Editing a minibinder against Na(+)-translocating NADH-quinone reductase subunit F

The starting design was an 82-residue minibinder that lay with three helices against a Flavobacteriales Na(+)-translocating NADH-quinone reductase subunit F, or possibly one domain of it. All structures and outcomes described here are computed predictions that no experiment has verified.

Target sequence: MTKKLNKQESRNLAMNIVGAELEKDGYEFLAIKSDLKKNPQFVVIKDKITSFVLVRAVSSSEALHDYRNITTQPILEHSEQFNAKVYYAGVWLGHGSDINKPIIKGEKHSYVYLGLTEIS

Starting binder sequence: MELTYDEIFKKRQKKRKKEDREEIEKKAKNPKHRKIIEKEMKKAEKSYFKNFKLFKGDEDGDYLPEADFQARIKLLLEELKE

This is the structural model for those sequences.
């Protein structure tokens, strides 16, 4: 029986990808939360500006910049309280042989990540 | 599969907090800096407790007050470089 990555494992993989790029871009991490029920996944600071980053593992190219299925009202209210910017980071994850297939534990994966999308 | 950023963050956060505390102590040896540090630390603490009350029980945001406090410490240390 094949063992697909569960939602938490997929979130963790997406966060590793996004987090590595954030660090490479000079962000410092103030908070990191992988819990599926928490937002944001990252609180970062760069150039005296605080940013909240919501990370989602997705299964299509269309979802890379599409945060429509996230209820954003709470995070936008939180960002006002803390004077922070809010970003969505969609990461398309799939099987190493075909990104349109689910990831299987123990087998290679592939991904597409095209950067941050501002939430407003 | 590599370590999650949660695991990496915990190690780095502990080290960073220690380094920031030591740097504040170093800067506080200068009386001008000490006055600034005392004032800004009181403001950061007051803000932390206010935010803690606002976010207590907020599943999405209960960790944000601490993140904001750390942001304020970073900003204070940058100010003291000048």
């Amino acid at each position: 029986m094949t063992k697909k990555l569960n939602k938490q494992e997929s979130r963790n993989l997406a966060m590793n990808i996004v987090g590595a790029e954030l660090e490479k871009d000079g962000y410092e991490f103030l908070a990191i939360k992988s819990d599926l029920k928490k937002n944001p996944q990252f609180v970062v600071i760069k150039d005296k500006i605080t940013s909240f980053v919501l990370v989602r593992a997705v299964s299509s190219s269309e979802a890379l910049h599409d945060y429509r299925n996230i209820t954003t009202q709470p995070i936008l209210e939180h960002s006002e309280q803390f004077n922070a910017k809010v970003y969505y980071a969609g990461v398309w994850l799939g099987h190493g042989s075909d990104i349109n297939k689910p990831i299987i534990k123990g087998e290679k994966h592939s991904y597409v990540y095209l950067g941050l999308t501002e939430i407003s | 599969m590599e370590l999650t950023y949660d695991e990496i963050f915990k190690k780095r956060q502990k080290k960073r907090k220690k380094e920031d505390r030591e740097e504040i102590e170093k800067k506080a040896k200068n009386p001008k800096h000490r006055k600034i540090i005392e004032k800004e630390m009181k403001k950061a603490e007051k803000s932390y407790f206010k935010n803690f009350k606002l976010f207590k029980g907020d599943e999405d945001g209960d960790y944000l007050p601490e993140a904001d406090f750390q942001a304020r410490i970073k900003l204070l240390l940058e100010e003291l470089k000048e």

The binder's first helix set Tyr5 and Phe9 against the target's Phe29 and Ile32, while its second brought Asn51 and Phe55 to the target's Gln81 and Phe82. After a loop came the third helix, with Tyr63 beside the target's Lys38 to Pro40 loop and Leu64 next to it. Each design below was made from the current lead, the best so far, and compared with it.

With Y5M and L64K in place, the binder was predicted to bind far worse. Its Tyr5 had hydrogen-bonded to the target's Glu23 and Ala20 backbone, and its Leu64 had nestled among the target's Pro40, Phe52, His78 and Phe82. The variant could not be placed reliably. Either losing the hydroxyl or putting a charge in a largely nonpolar pocket could be responsible.

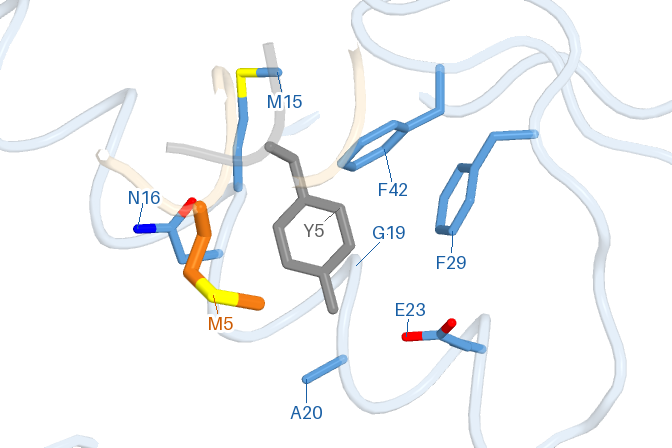
Y5M near the target's Asn16, Glu23 and Phe29, with the old side chain gray, the new one orange and target residues blue. Each close-up shows one of several predicted models, with close polar atoms joined by dashes; some don't hold up in repeat predictions, and the text doesn't count them.

The next design carried N51L and was modelled as a looser binder than the current lead. In the second helix, Asn51 had hydrogen-bonded to the target's Gln81 and rested against Phe82. Leucine kept only the Phe82 contact, and the binder's Phe55 also lost touch with Gln81, suggesting that the polar amide helped seat this helix.

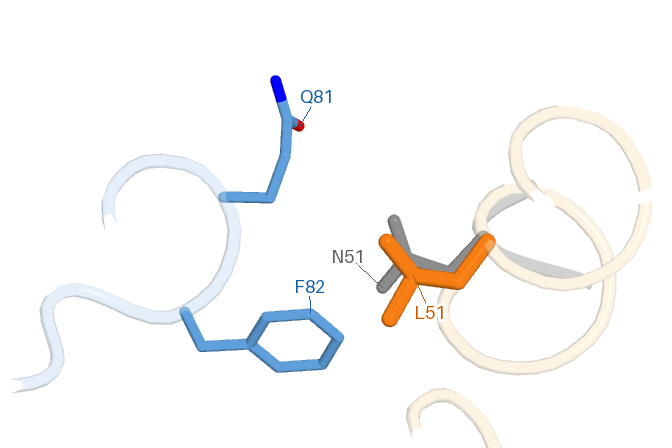
N51L with the target's Gln81 and Phe82.

For E2L, predicted affinity stayed about level. Near the binder's N-terminus, Glu2 had only grazed the target's Asn16, whereas leucine leaned on the target's Leu5. The first helix gained backbone-directed hydrogen bonds but lost some Phe9 packing, apparently an even trade, and the edit was not kept.

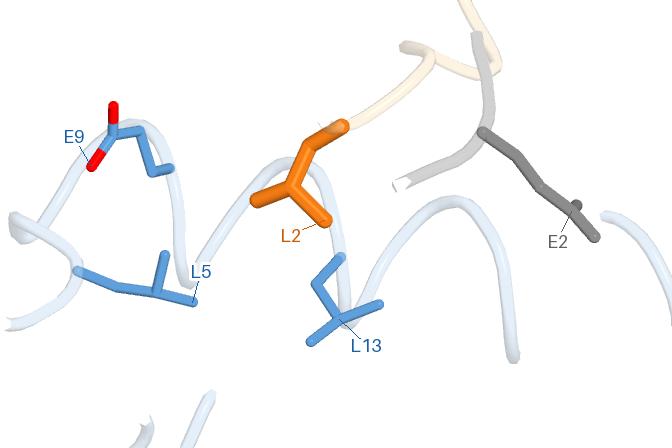
E2L with the target's Leu5, Glu9 and Leu13, the old binder laid onto the new pose.

Pairing D58A with A67S brought a large predicted loss. The loop residue Asp58 had hydrogen-bonded to the target's His78, while Ala67 in the third helix had sat against the target's Leu30 and Val43. One edit removed a polar partner and the other brought a hydroxyl to a nonpolar patch, but with no dependable pose their effects could not be separated.

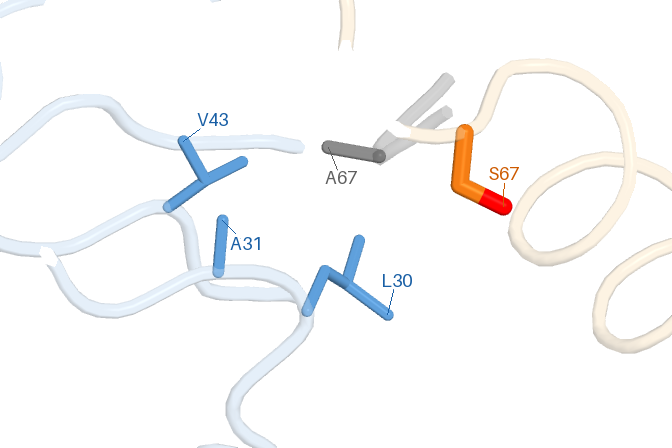
A67S with the target's Leu30, Ala31 and Val43, the variant laid onto the earlier pose.

Binding after L64F was expected to be much weaker. Phenylalanine is hydrophobic like leucine, yet the binder no longer settled into a credible position. The pocket formed by the target's Pro40, Phe52, His78 and Phe82 probably could not accommodate a larger, rigid ring.

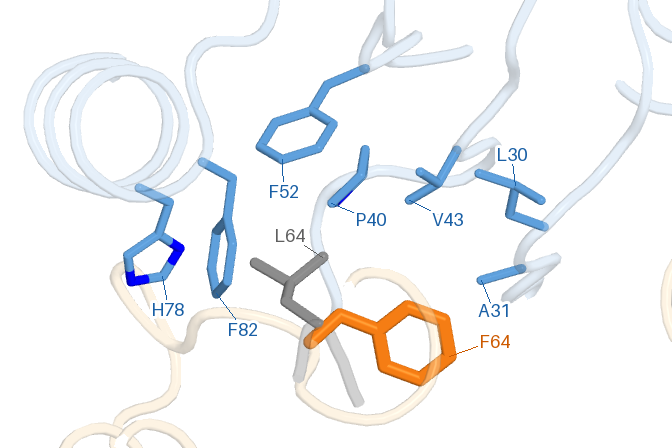
L64F with the target's Pro40, Phe52, His78 and Phe82, the variant laid onto the earlier pose.

With D68A, the model suggested about the same binding. Alanine touched the target's Phe82 just as Asp68 had from the third helix, so the carboxylate seemed dispensable. Contacts shifted around the binder's Tyr5 and Asp6 without net benefit, and the current lead stood.

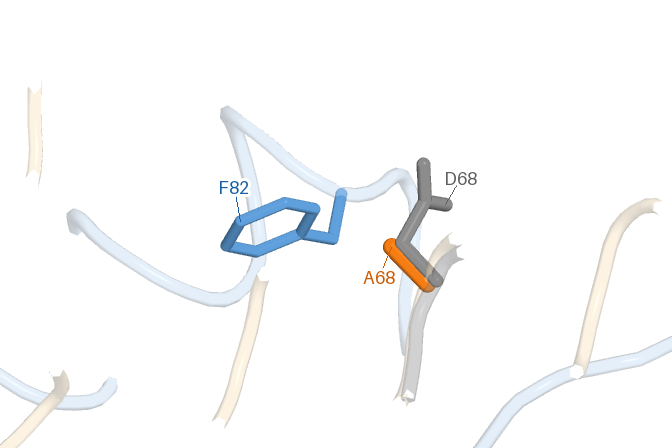
D68A beside the target's Phe82.

A design with L64Y came out as a far looser binder in the prediction. Leucine's contacts in the pocket gave way to an uncertain pose. Tyrosine presumably shared phenylalanine's problem of shape, with a hydroxyl to accommodate as well.

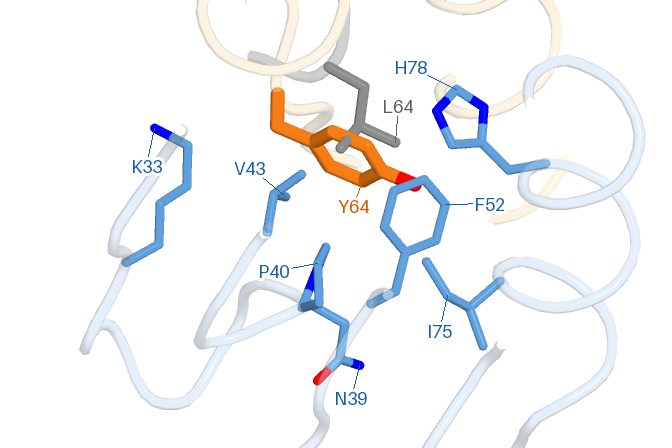
L64Y with the target's Pro40, Phe52 and His78.

Next came D60Q with E79D, and predicted affinity improved. In the binder's loop, Asp60 had only brushed the target, while Gln60 formed a backbone-to-backbone hydrogen bond with the target's Asn39. In the third helix, Glu79 had lacked a steady partner, while the shorter Asp79 made a salt bridge with the target's Lys48. Either or both may have helped, and the pair was carried forward in the current lead.

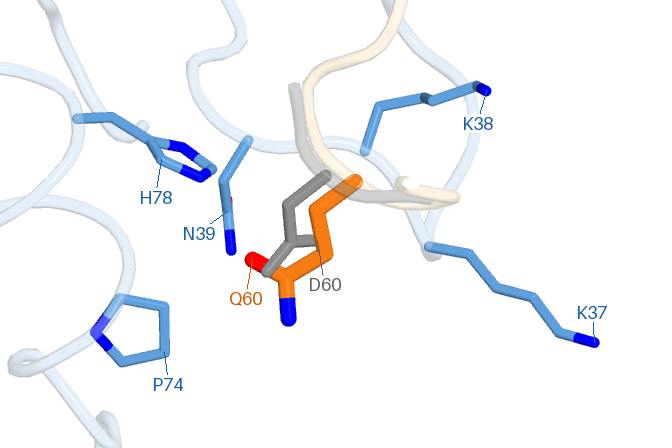
D60Q with the target's Lys37, Lys38 and Asn39.

The Y63K variant showed a steep drop in computed affinity. The binder's Tyr63 had spread across the target's Ala31, Lys33, Lys38 and Pro40 and hydrogen-bonded to the backbone of Asn39 and Pro40. Lysine retained only the Lys33 contact, and the binder's Glu59 and Gln60 lost their backbone bonds. A flexible cation was probably a poor substitute for a broad ring among lysines.

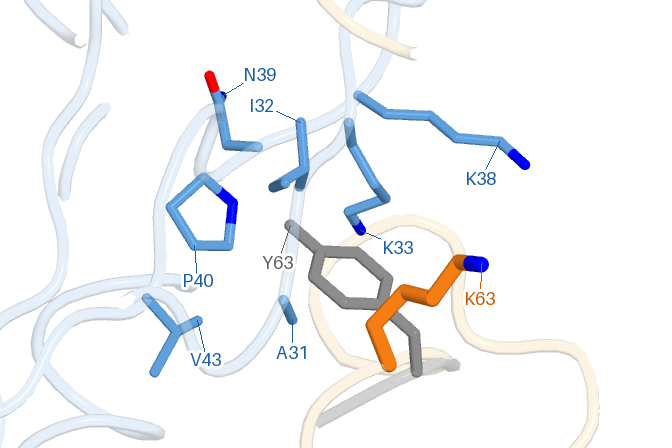
Y63K with the target's Lys33, Lys38, Asn39 and Pro40.

After D62V and L64F together, modelled binding was much weaker, with no trustworthy pose. Valine could not form the salt bridge from the binder's Asp62 to the target's Lys38. Since L64F alone had been so damaging earlier, this design said little about Asp62.

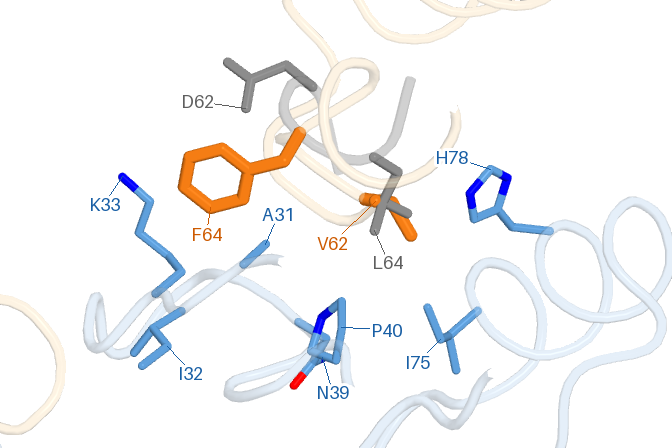
L64F and D62V with the target's Lys33, Asn39, Pro40 and His78.

With Q70S, the binder was predicted to bind far worse. Both glutamine and serine at this third-helix position only skimmed the target's Leu30, so the contacts did not explain the result.

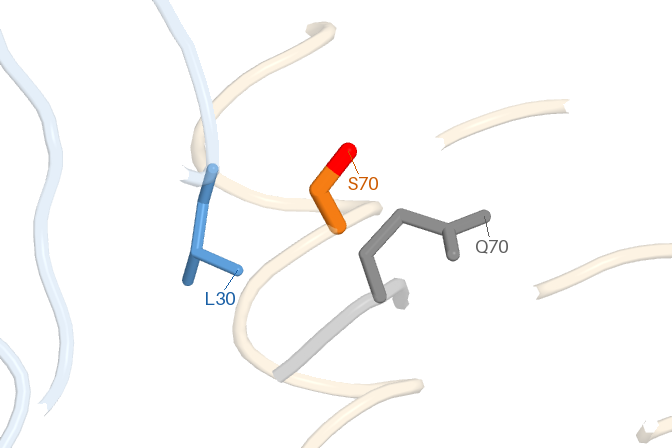
Q70S near the target's Leu30.

The design bearing L75T was modelled as a tighter binder than the current lead. In the third helix, Leu75 had touched the target's Ile45 and Lys48. Threonine kept the Lys48 contact, and the binder's Lys74 now reached Ile45. A smaller, more polar side chain may have suited this charged edge and made room for its neighbor. The edit joined D60Q and E79D in the current lead.

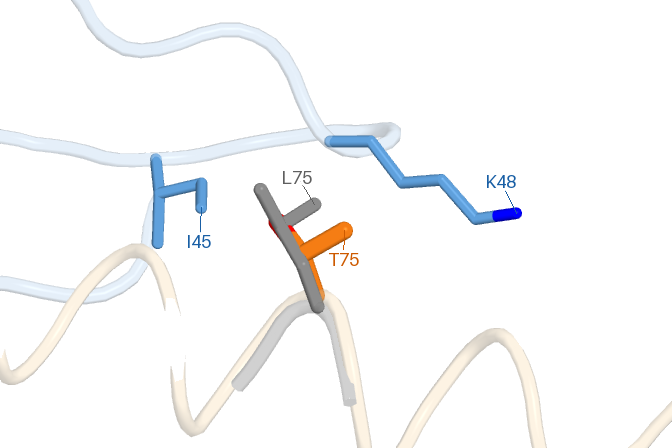
L75T with the target's Ile45 and Lys48.

For L54K, expected affinity was roughly unchanged. The second helix's Leu54 lay only lightly against the target's Gln81 in the current lead, while lysine both rested on it and hydrogen-bonded to it. Such a bond may gain little when water competes for it, and the edit was left behind.

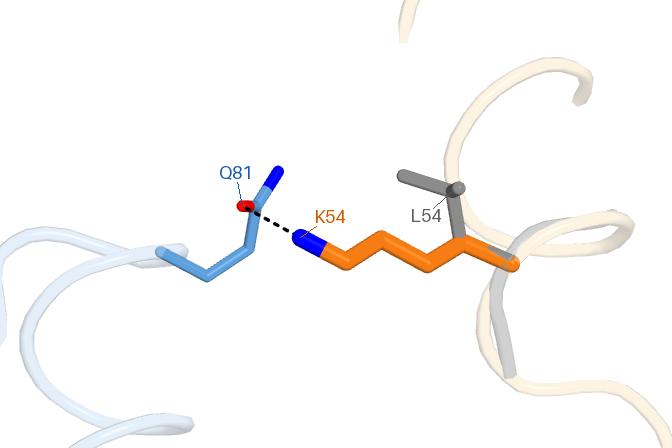
L54K beside the target's Gln81.

Combining Q60D with P65A gave a predicted loss. The restored Asp60 still bonded to the target's Asn39 backbone, but no longer through its own backbone, and Ala65 scarcely reached the target's Phe82, against which Pro65 had rested. The binder's Asp62 also lost its salt bridge to Lys38. The turn into the third helix may have shifted, through either edit or both.

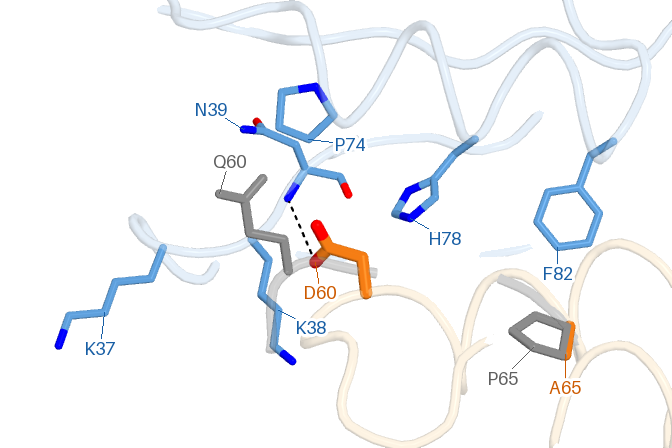
Q60D and P65A with the target's Lys38, Asn39 and Phe82.

Binding after Y63M was computed to be weaker. Methionine covered the target's Ala31, Ile32, Lys33 and Pro40 but could not make tyrosine's hydrogen bonds to the Asn39 and Pro40 backbone. The binder's Asn51, Asp58 and Glu59 lost hydrogen bonds too. The loss was milder than with lysine, suggesting that nonpolar bulk did part of tyrosine's job.

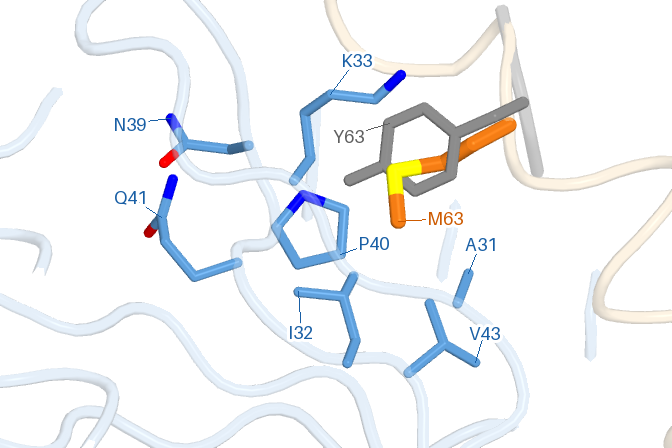
Y63M with the target's Ala31, Ile32, Lys33 and Pro40.

With E59L and L64I, predicted binding was far worse, and the binder took a different pose. The loop's Glu59 had made a backbone hydrogen bond to the target's Lys38, whereas Leu59 lay against Ala31, and Ile64 found no steady contact. Isoleucine branches closer to the backbone than leucine and may have fitted the pocket poorly, though E59L could also have contributed.

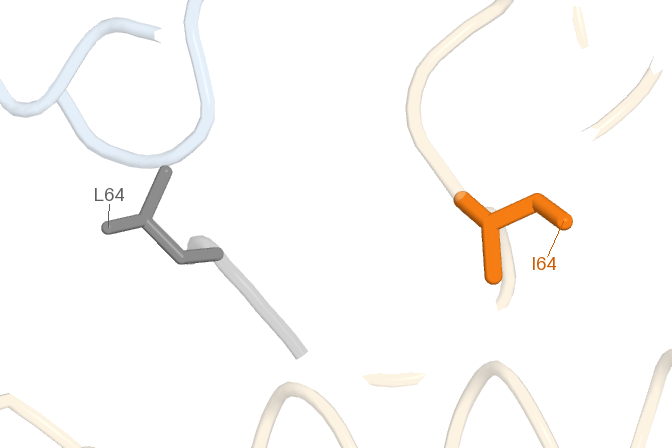
L64I, with the old binder laid onto the new pose.

A design with Y48F and D58S was modelled as about as tight a binder as the current lead. Position 48 in the binder's second helix had no lasting target contact with either ring. Ser58 gave up aspartate's hydrogen bond to the target's His78, and the binder's Gln60 lost its backbone bond to Asn39, so neither bond seemed essential. These edits were not retained.

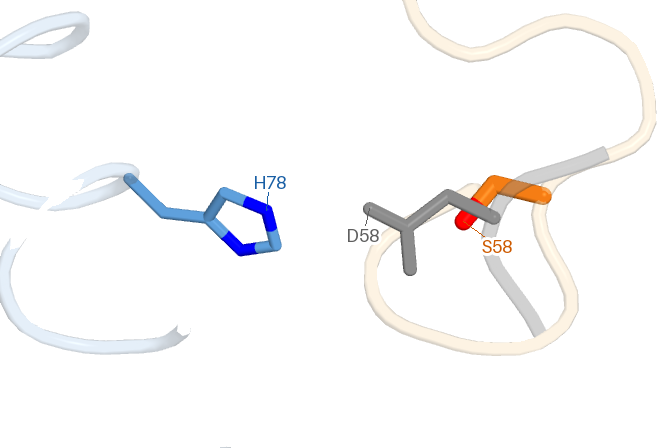
D58S near the target's His78.

For F9L with A67H, computed affinity fell sharply. In the first helix, Leu9 kept phenylalanine's contacts with the target's Phe29 and Ile32 but not Gly19. In the third, His67 touched the target's Ala31 instead of Val43, and the binder's Tyr63 lost contact with Lys38 and Asn39. Underfilling at position 9, crowding at position 67, or both could account for this.

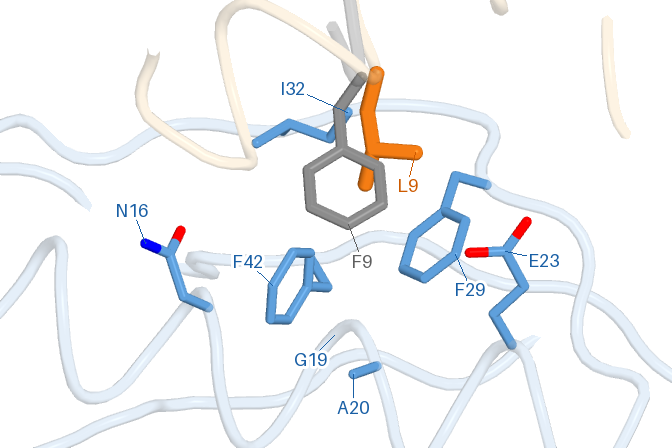
F9L with the target's Gly19, Phe29 and Ile32.

The Y5A and D68W variant left predicted affinity about where it was. In the current lead, the binder's Tyr5 touched only the target's Asn16, and alanine kept that contact while adding Met15 and a backbone hydrogen bond to Asn16. Trp68 rested on the target's Phe82 as aspartate had. Both positions appeared tolerant, although opposing effects could have cancelled, and neither edit was kept.

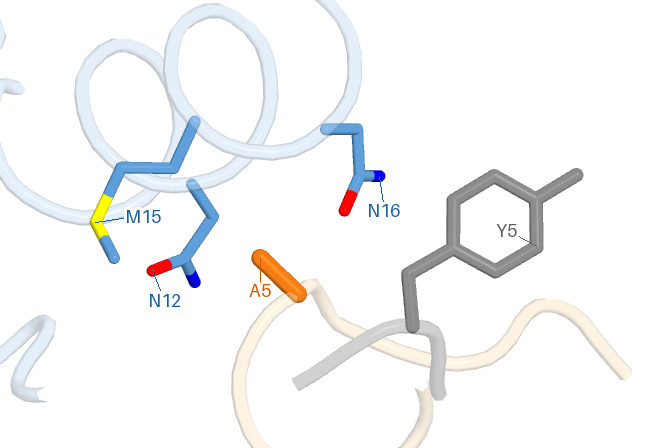
Y5A with the target's Asn12, Met15 and Asn16.

The best design overall carried D60Q, L75T and E79D. It had a confidently modelled interface and was predicted to bind better than the start.

Final binder sequence: MELTYDEIFKKRQKKRKKEDREEIEKKAKNPKHRKIIEKEMKKAEKSYFKNFKLFKGDEQGDYLPEADFQARIKTLLEDLKE

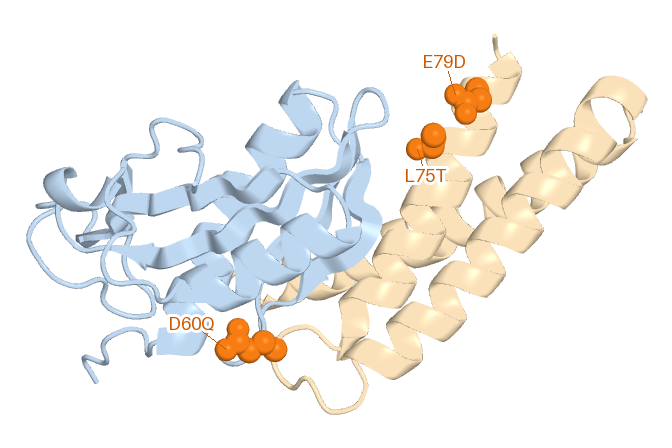
The final complex, with the target pale blue, the binder pale orange and the side chains that differ from the start as orange spheres.

The predictions favored a binder built around Tyr63 and Leu64. Position 63 needed a ring and hydroxyl to cover the target's Lys38 to Pro40 loop and bond to its backbone, with methionine and especially lysine falling short. Position 64 suited leucine in the pocket of the target's Pro40, Phe52, His78 and Phe82, and aromatic replacements were best avoided. Lysine and isoleucine there also fared badly, though only alongside other edits.

Around that core, the predictions favored asparagine over leucine at binder position 51, facing the target's Gln81, and threonine with a nearby acid at positions 75 and 79, facing its Lys48. Support for Asp79 and Gln60 came only from paired edits, as did the case for keeping Phe9, Pro65 and a small, nonpolar Ala67. Gln70 was worth preserving despite its slight contact. Binder positions 2, 54 and 68, and probably 5, 48 and 58, allowed some variation, but added contacts there brought no predicted gain.